Q: The target is the chromosomal replication initiator DnaA C-terminal domain-containing protein from Gemmatimonadota: MTIPEDVIRFIAEHVRSSVRELEGSIIKLLAYASLKHREITVDVAREALRDKLRPGDPSGAATTTLNVDTIQGVVAREWGVTPEGLRSKTRTKALTTPRQVAMYLMRELLAMQLVEIGSVFGGRDHSTVIHSLERVVTTMQEQPTFALRVGKVRGLLGSLAA

The starting minibinder is: MPPSKEELRREFLSILAELLEAFIENGGRPKPDDYKEYFQRLFKKADDMGFSEEEKKKIRERYRRLKSSDNFGVDFRIAIIYFLILIIKNQ

Predicted complex (target, then binder):
């Protein structure tokens, strides 16, 4: 029995638990698909694992309303980091890029003041936030794959704003 | 007294738990070299458990992808899930 890569990615993104709970989630998915005589798809995984995505899962809560926490959660998930890492003072490229994207989306989708955005990200001053926003805009213009990635996140978040 | 299949499975899962805990304690830091010894232990344990060469090749490929990953945390968790699928399939 083969679990498709998109389903594996879904589990990796939404089930942030111990190895034991991840194992249980995989077993539950296989049993659910078998009992329902359905192919293993992301939709089936969402149904089978719905109770594991509820109150103890920050990523599940991050998809219900549009706010600072939901933007951080979706961006962190897309870039494979944690919201805590985004808020940290760590300046590695792996964290700096998604942090700048989160700042950009908070400005665009929440209309937050530059000072407010800086406060979310470790007390960074507004000139740093301005440069980060400009960096995101420039990178989207120069790199189509980056622009597509930001657009994906914006689309996911835009459904919350409706 | 050679280790039982159940004991080998338990040891494999224990190494996976240590690996995930190391990632969490490291703040999700995206440095594959910090996790290299755990992956080496898992590869050796996979040999002891008799995983096929194709199964082991796929796991090695997932580790290699971490070195060039744009989504380190997600690729890291995907690797954990691949190991878990192998254990579940090998029961």
């Amino acid at each position: 029995m083969t679990i498709p890569e998109d389903v594996i990615r879904f589990i990796a993104e939404h089930v942030r638990s111990s190895v034991r709970e991840l194992e249980g989630s995989i077993i539950k998915l296989l049993a659910y698909a078998s009992l329902k005589h359905r192919e293993i798809t992301v939709d089936v995984a969402r149904e089978a694992l719905r109770d594991k995505l509820r109150p103890g899962d920050p990523s599940g809560a991050a998809t219900t309303t549009l706010n600072v926490d939901t933007i951080q959660g979706v961006v962190a998930r897309e870039w494979g980091v944690t919201p805590e890492g985004l808020r940290s003072k760590t300046r590695t490229k792996a964290l700096t890029t998604p942090r700048q994207v989160a700042m950009y989306l908070m400005r665009e989708l929440l209309a937050m003041q530059l000072v407010e955005i800086g406060s979310v990200f470790g007390g960074r001053d507004h000139s740093t936030v301005i440069h980060s926003l400009e960096r995101v805009v420039t990178t989207m213009q120069e790199q189509p794959t980056f622009a597509l990635r930001v657009g994906k996140v914006r689309g996911l978040l835009g459904s919350l704003a409706a | 007294m050679p280790p039982s299949k159940e004991e080998l499975r338990r040891e494999f899962l224990s190494i996976l738990a240590e690996l995930l805990e190391a990632f969490i304690e490291n703040g999700g830091r995206p440095k594959p070299d910090d996790y290299k010894e755990y992956f080496q232990r898992l590869f050796k344990k996979a040999d002891d458990m008799g995983f096929s060469e194709e199964e082991k090749k796929k796991i090695r490929e997932r580790y290699r992808r971490l070195k060039s990953s744009d989504n380190f945390g997600v690729d890291f968790r995907i690797a954990i899930i691949y190991f878990l699928i192998l254990i579940i399939k090998n029961q």

All structures and binding effects here are computed, not measured.

So if I introduce K58I, does binding go down?

A: No, it is predicted to go up. Position 58, on the binder's helix 3, makes no lasting target contact as either lysine or isoleucine. The binder settles differently, but direct contacts don't explain the gain. K58I is carried forward in the current lead.

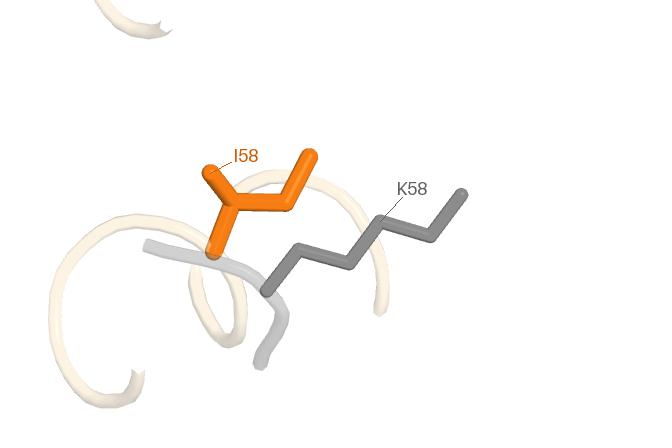
K58I, with the old side chain gray and the new one orange; target residues, blue when shown, are too distant to appear. Only one of the repeated predictions is pictured each time, with dashes for its possible hydrogen bonds; the description keeps to bonds found in a majority of the models.

Q: Sort I88R into one of three bins: stronger binder, weaker binder, or no change.

A: Weaker binder, by prediction. Ile88, on the binder's helix 4, rests against the target's Glu23, Ile26 and Ile27. Arginine trades these for the target's Leu30, the binder shifts, and its Lys89 loses a hydrogen bond to the backbone of the target's Met1. A charged side chain probably suits this largely nonpolar patch poorly. Ile88 stays.

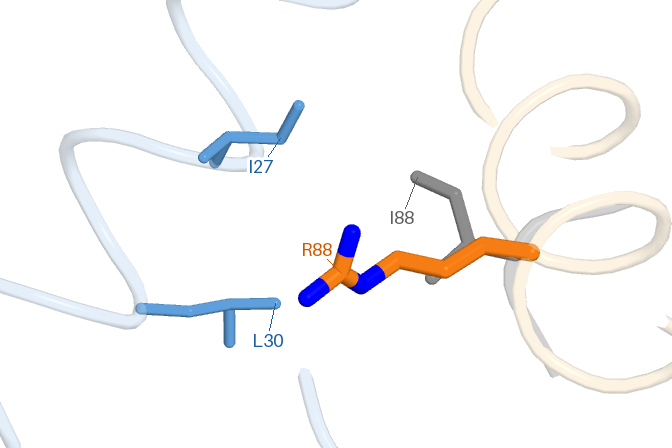
I88R beside the target's Ile27 and Leu30.

Q: Is the R62Y variant a poorer binder than the current lead?

A: Yes, it is modelled as poorer. Arg62, on the binder's helix 3, only grazes the target's Glu5, and tyrosine finds no regular partner. The binder's Lys89 again loses its hydrogen bond. Removing a positive charge near a glutamate may contribute, but the evidence is thin. Arg62 stays.

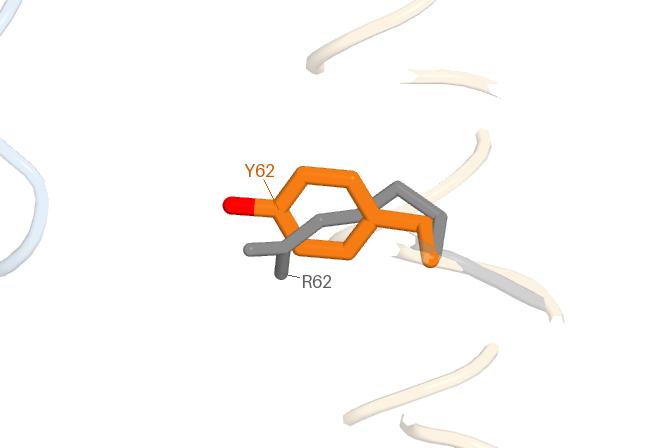
R62Y, with no target residue near enough to show.

Q: If I introduce L84I, does binding go down?

A: No, predicted binding goes up. Leu84, on the binder's helix 4, touches the target's Leu22, Glu23 and Ile26. Isoleucine keeps these and adds Val19, although the binder's Lys89 hydrogen bond disappears. Branching closer to the backbone seems to fit this hydrophobic surface better. L84I joins K58I in the current lead.

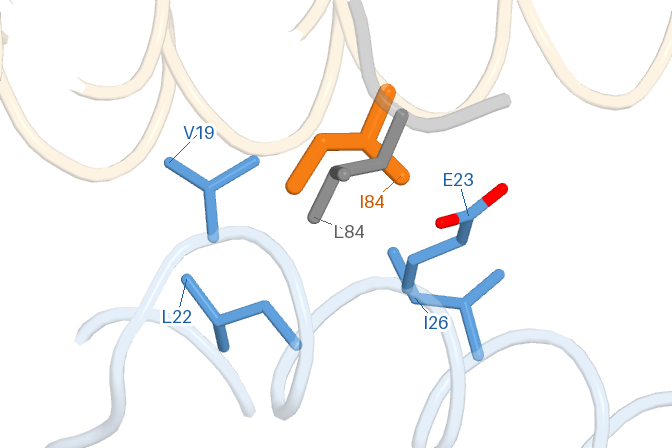
L84I among the target's Val19, Leu22, Glu23 and Ile26.

Q: Which bin takes I78V: stronger, weaker, or no change?

A: No change is predicted. At this helix 4 position, valine meets the target's Ile8 and Arg9 just as isoleucine does. The target's Glu5 gains a salt bridge with the binder's Arg62 and a hydrogen bond with its Tyr82, without a net benefit. The mutation is not kept.

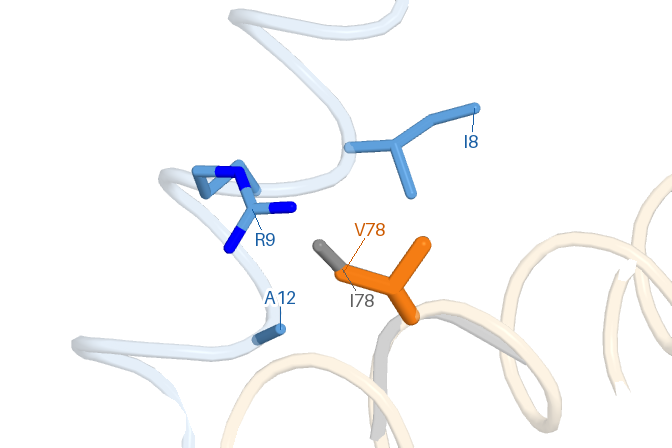
I78V with the target's Ile8, Arg9 and Ala12.

Q: Is the E55D variant a poorer binder?

A: No, it is computed to be about equivalent. Neither acidic side chain engages the target from this helix 3 site, so shortening it while keeping the charge plausibly matters little. The current lead stands.

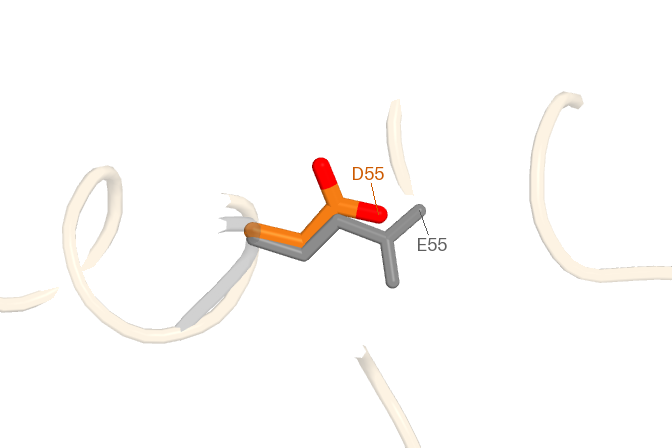
E55D, with no target residue close enough to draw.

Q: Does binding go down with R77L?

A: Yes, it drops sharply in the prediction. Arg77, on the binder's helix 4, lies against the target's Ala12 and Arg16. Leucine removes the like-charge pairing with Arg16 but only brushes Ala12 and Ser17.

The binder shifts, and its Leu16, Val74 and Ile88 lose the target's Val19, Glu13 and Glu23, respectively. New contacts from its Ile81 and Lys89 don't compensate. Arginine's reach may help seat the binder, and it stays.

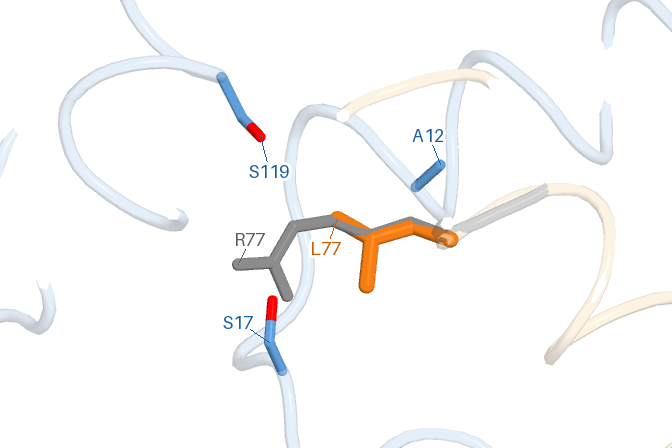
R77L near the target's Ala12, Ser17 and Ser119.

Q: With L84I now in place, is R62Y stronger, weaker, or no change?

A: Weaker again, as modelled, so it is left out. In this round neither residue holds a target contact, and the interface doesn't explain the loss.

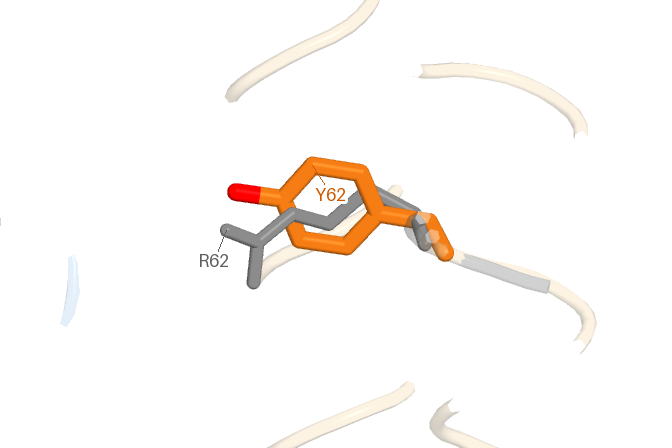
R62Y, with the target too distant to be drawn.

Q: Is the D70N variant poorer than the current lead?

A: No, its expected binding is similar. Asp70 lies in a binder loop, and neither it nor the neutral asparagine has a consistent target partner. The binder's placement changes, but the mutation is not adopted.

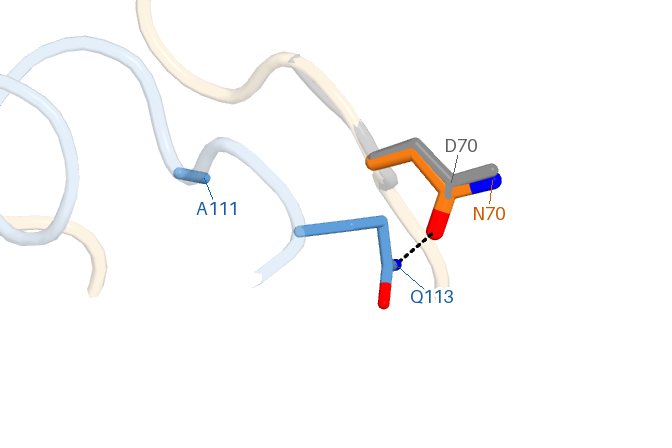
D70N with the target's Ala111 and Gln113.

Q: If I introduce R9G in the binder, does binding fall?

A: No, it is predicted to hold steady. The binder's Arg9, on helix 1, forms a salt bridge with the target's Glu23. Glycine removes it and the binder repositions, so that bridge appears dispensable. With nothing gained, arginine remains.

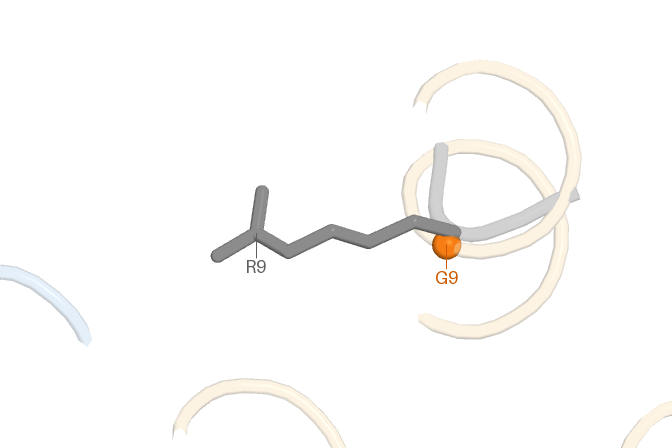
The binder's R9G, with no target residue in range.

Q: How would you sort V74W: stronger, weaker, or no change?

A: Much weaker, by prediction. Both valine and tryptophan touch the target's Glu13 from helix 4, but with tryptophan the binder's Arg77 loses the target's Ala12, and its Ile78 loses the target's Ile8. The bulky ring probably keeps its neighbours from seating closely. Val74 stays.

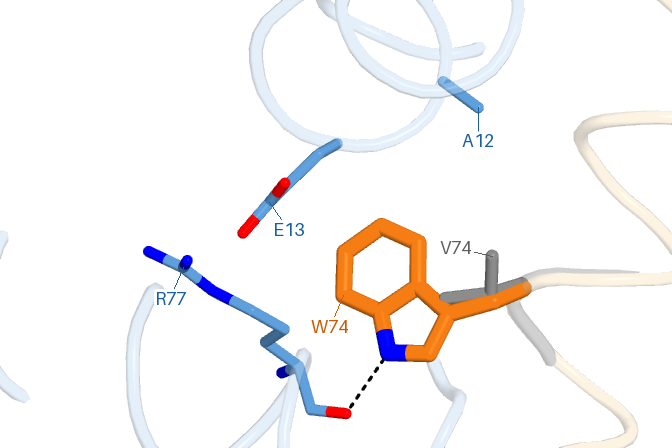
V74W with the target's Ala12, Glu13 and Arg77.

Q: Is the I88K variant a poorer binder?

A: Yes, far poorer as modelled. Lysine keeps the target's Glu23 and Ile27, even forming a salt bridge with Glu23, but loses Ile26. Added contacts from the binder's Arg77 and Ile81 don't rescue it. As with arginine here, charge seems a poor substitute for hydrophobic packing, so Ile88 remains.

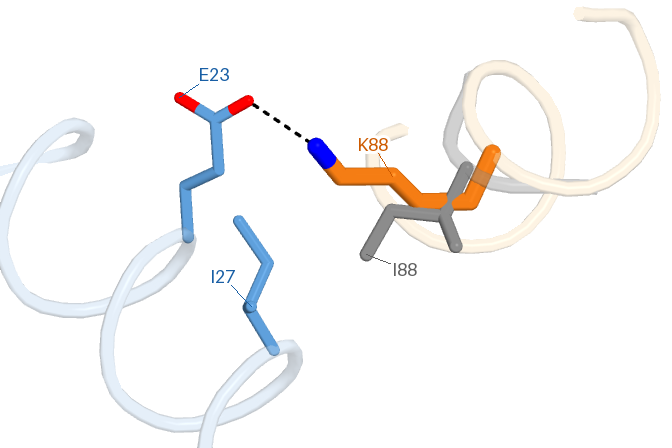
I88K beside the target's Glu23 and Ile27.

Q: Does I81V bring binding down?

A: No, computed binding holds steady. Valine keeps this helix 4 position against the target's Ile8, Ile11 and Ala12, while the binder's Ile78 exchanges the target's Ile8 for Ala12. A slightly smaller branched residue seems sufficient, but the current lead keeps Ile81.

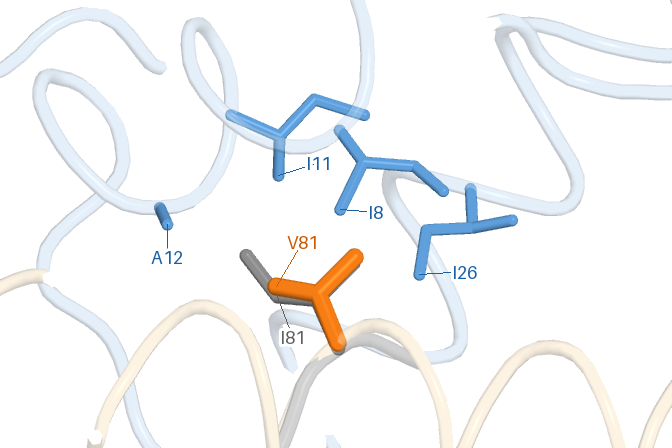
I81V among the target's Ile8, Ile11, Ala12 and Ile26.

Q: Where does D70P belong: stronger, weaker, or no change?

A: No change is expected. Like aspartate, proline forms no stable target contact. The binder moves, but its loop apparently tolerates the rigid ring. The mutation is set aside.

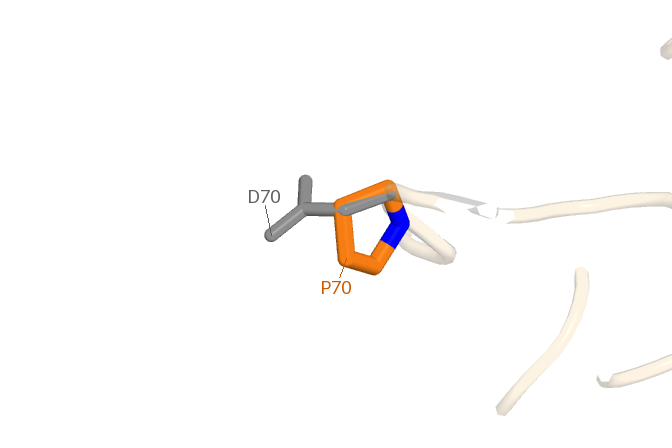
D70P, with no target residue near enough to appear.

Q: And is D70Q a poorer binder?

A: No, a roughly equivalent one in the prediction. Glutamine also leaves the target unengaged. The binder shifts and its Ile88 loses the target's Glu23 at no evident cost. Asp70 stays.

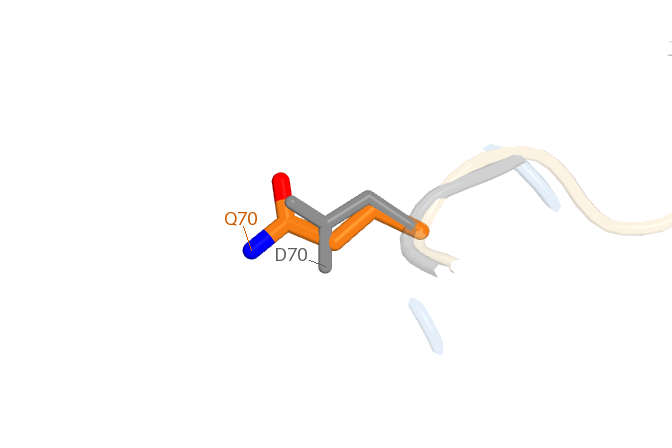
D70Q, with no target residue within drawing distance.

Q: If I introduce I81M, does binding go down?

A: Yes, predicted binding drops steeply. Methionine keeps the target's Ile8 and Ile11 and reaches Leu22 and Ile26, but gives up Ala12. The binder's Arg77 leaves the target's Arg16 and hydrogen-bonds to the Ala12 backbone. Since valine is tolerated, this site probably prefers a compact, branched shape to a long, flexible one. Ile81 stays.

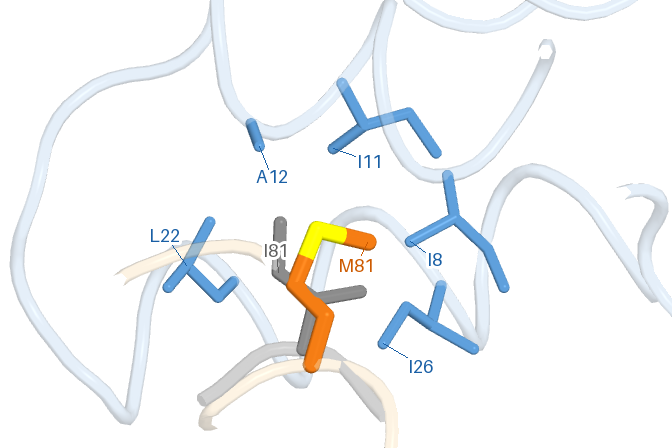
I81M among the target's Ile8, Ile11, Ala12, Leu22 and Ile26.

Q: Sort I84K: stronger, weaker, or no change?

A: Far weaker, by prediction, and it is not kept. Isoleucine nestles against the target's Val19, Leu22, Glu23 and Ile26. The lysine variant cannot be placed reliably, so its contacts are unknown, but burying a charge there is probably costly.

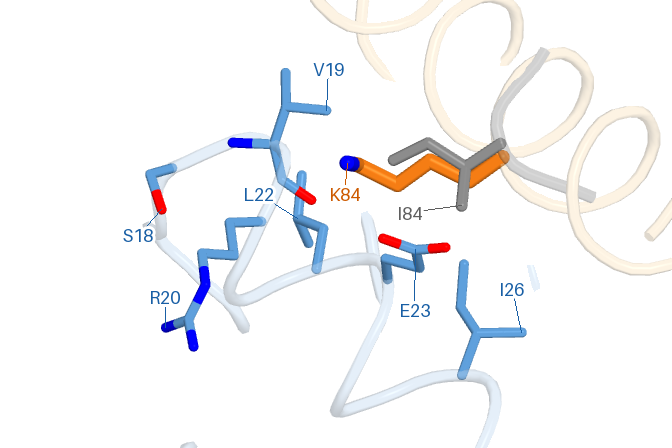
I84K overlaid on the earlier design's pose, with the target's Ser18, Val19, Arg20, Leu22, Glu23 and Ile26.

Q: Which design is best overall?

A: The one carrying K58I and L84I, which has a confidently modelled interface and is predicted to bind far better than the start: MPPSKEELRREFLSILAELLEAFIENGGRPKPDDYKEYFQRLFKKADDMGFSEEEKKIIRERYRRLKSSDNFGVDFRIAIIYFIILIIKNQ

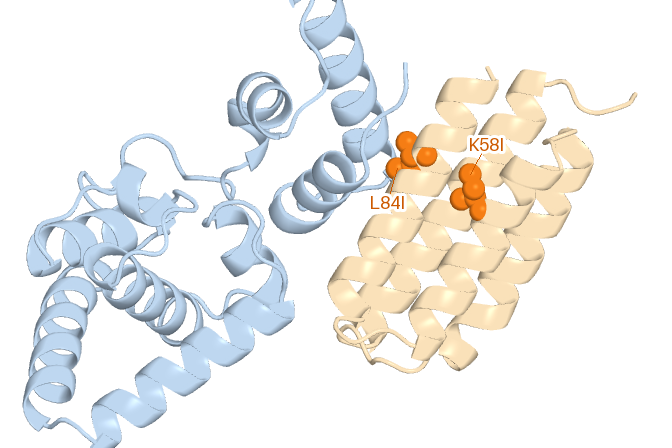
The final complex, with the target pale blue, the binder pale orange, and K58I and L84I as orange spheres.

Q: What does this target want from a binder?

A: The predictions favor a hydrophobic face on helix 4. The binder's Ile78, Ile81, Tyr82 and Ile85 gather around the target's Ile8, while its Ile84 and Ile88 cover the target's surface from Val19 to Ile27. From helix 1, the binder's Leu16, Ala17 and Leu20 add nonpolar packing against that same Val19.

Shape appears to matter too. On the binder, the predictions favor isoleucine over leucine at 84, isoleucine or valine at 78 and 81, and the small valine at 74. They also favor keeping Arg77 and, for less clear reasons, Arg62 and Ile58. Positions 9, 55 and 70 tolerate the substitutions tried.

They argue against positive charge at 84 or 88, tryptophan's bulk at 74 and methionine's length at 81. An extra salt bridge alone is no sign of stronger predicted binding.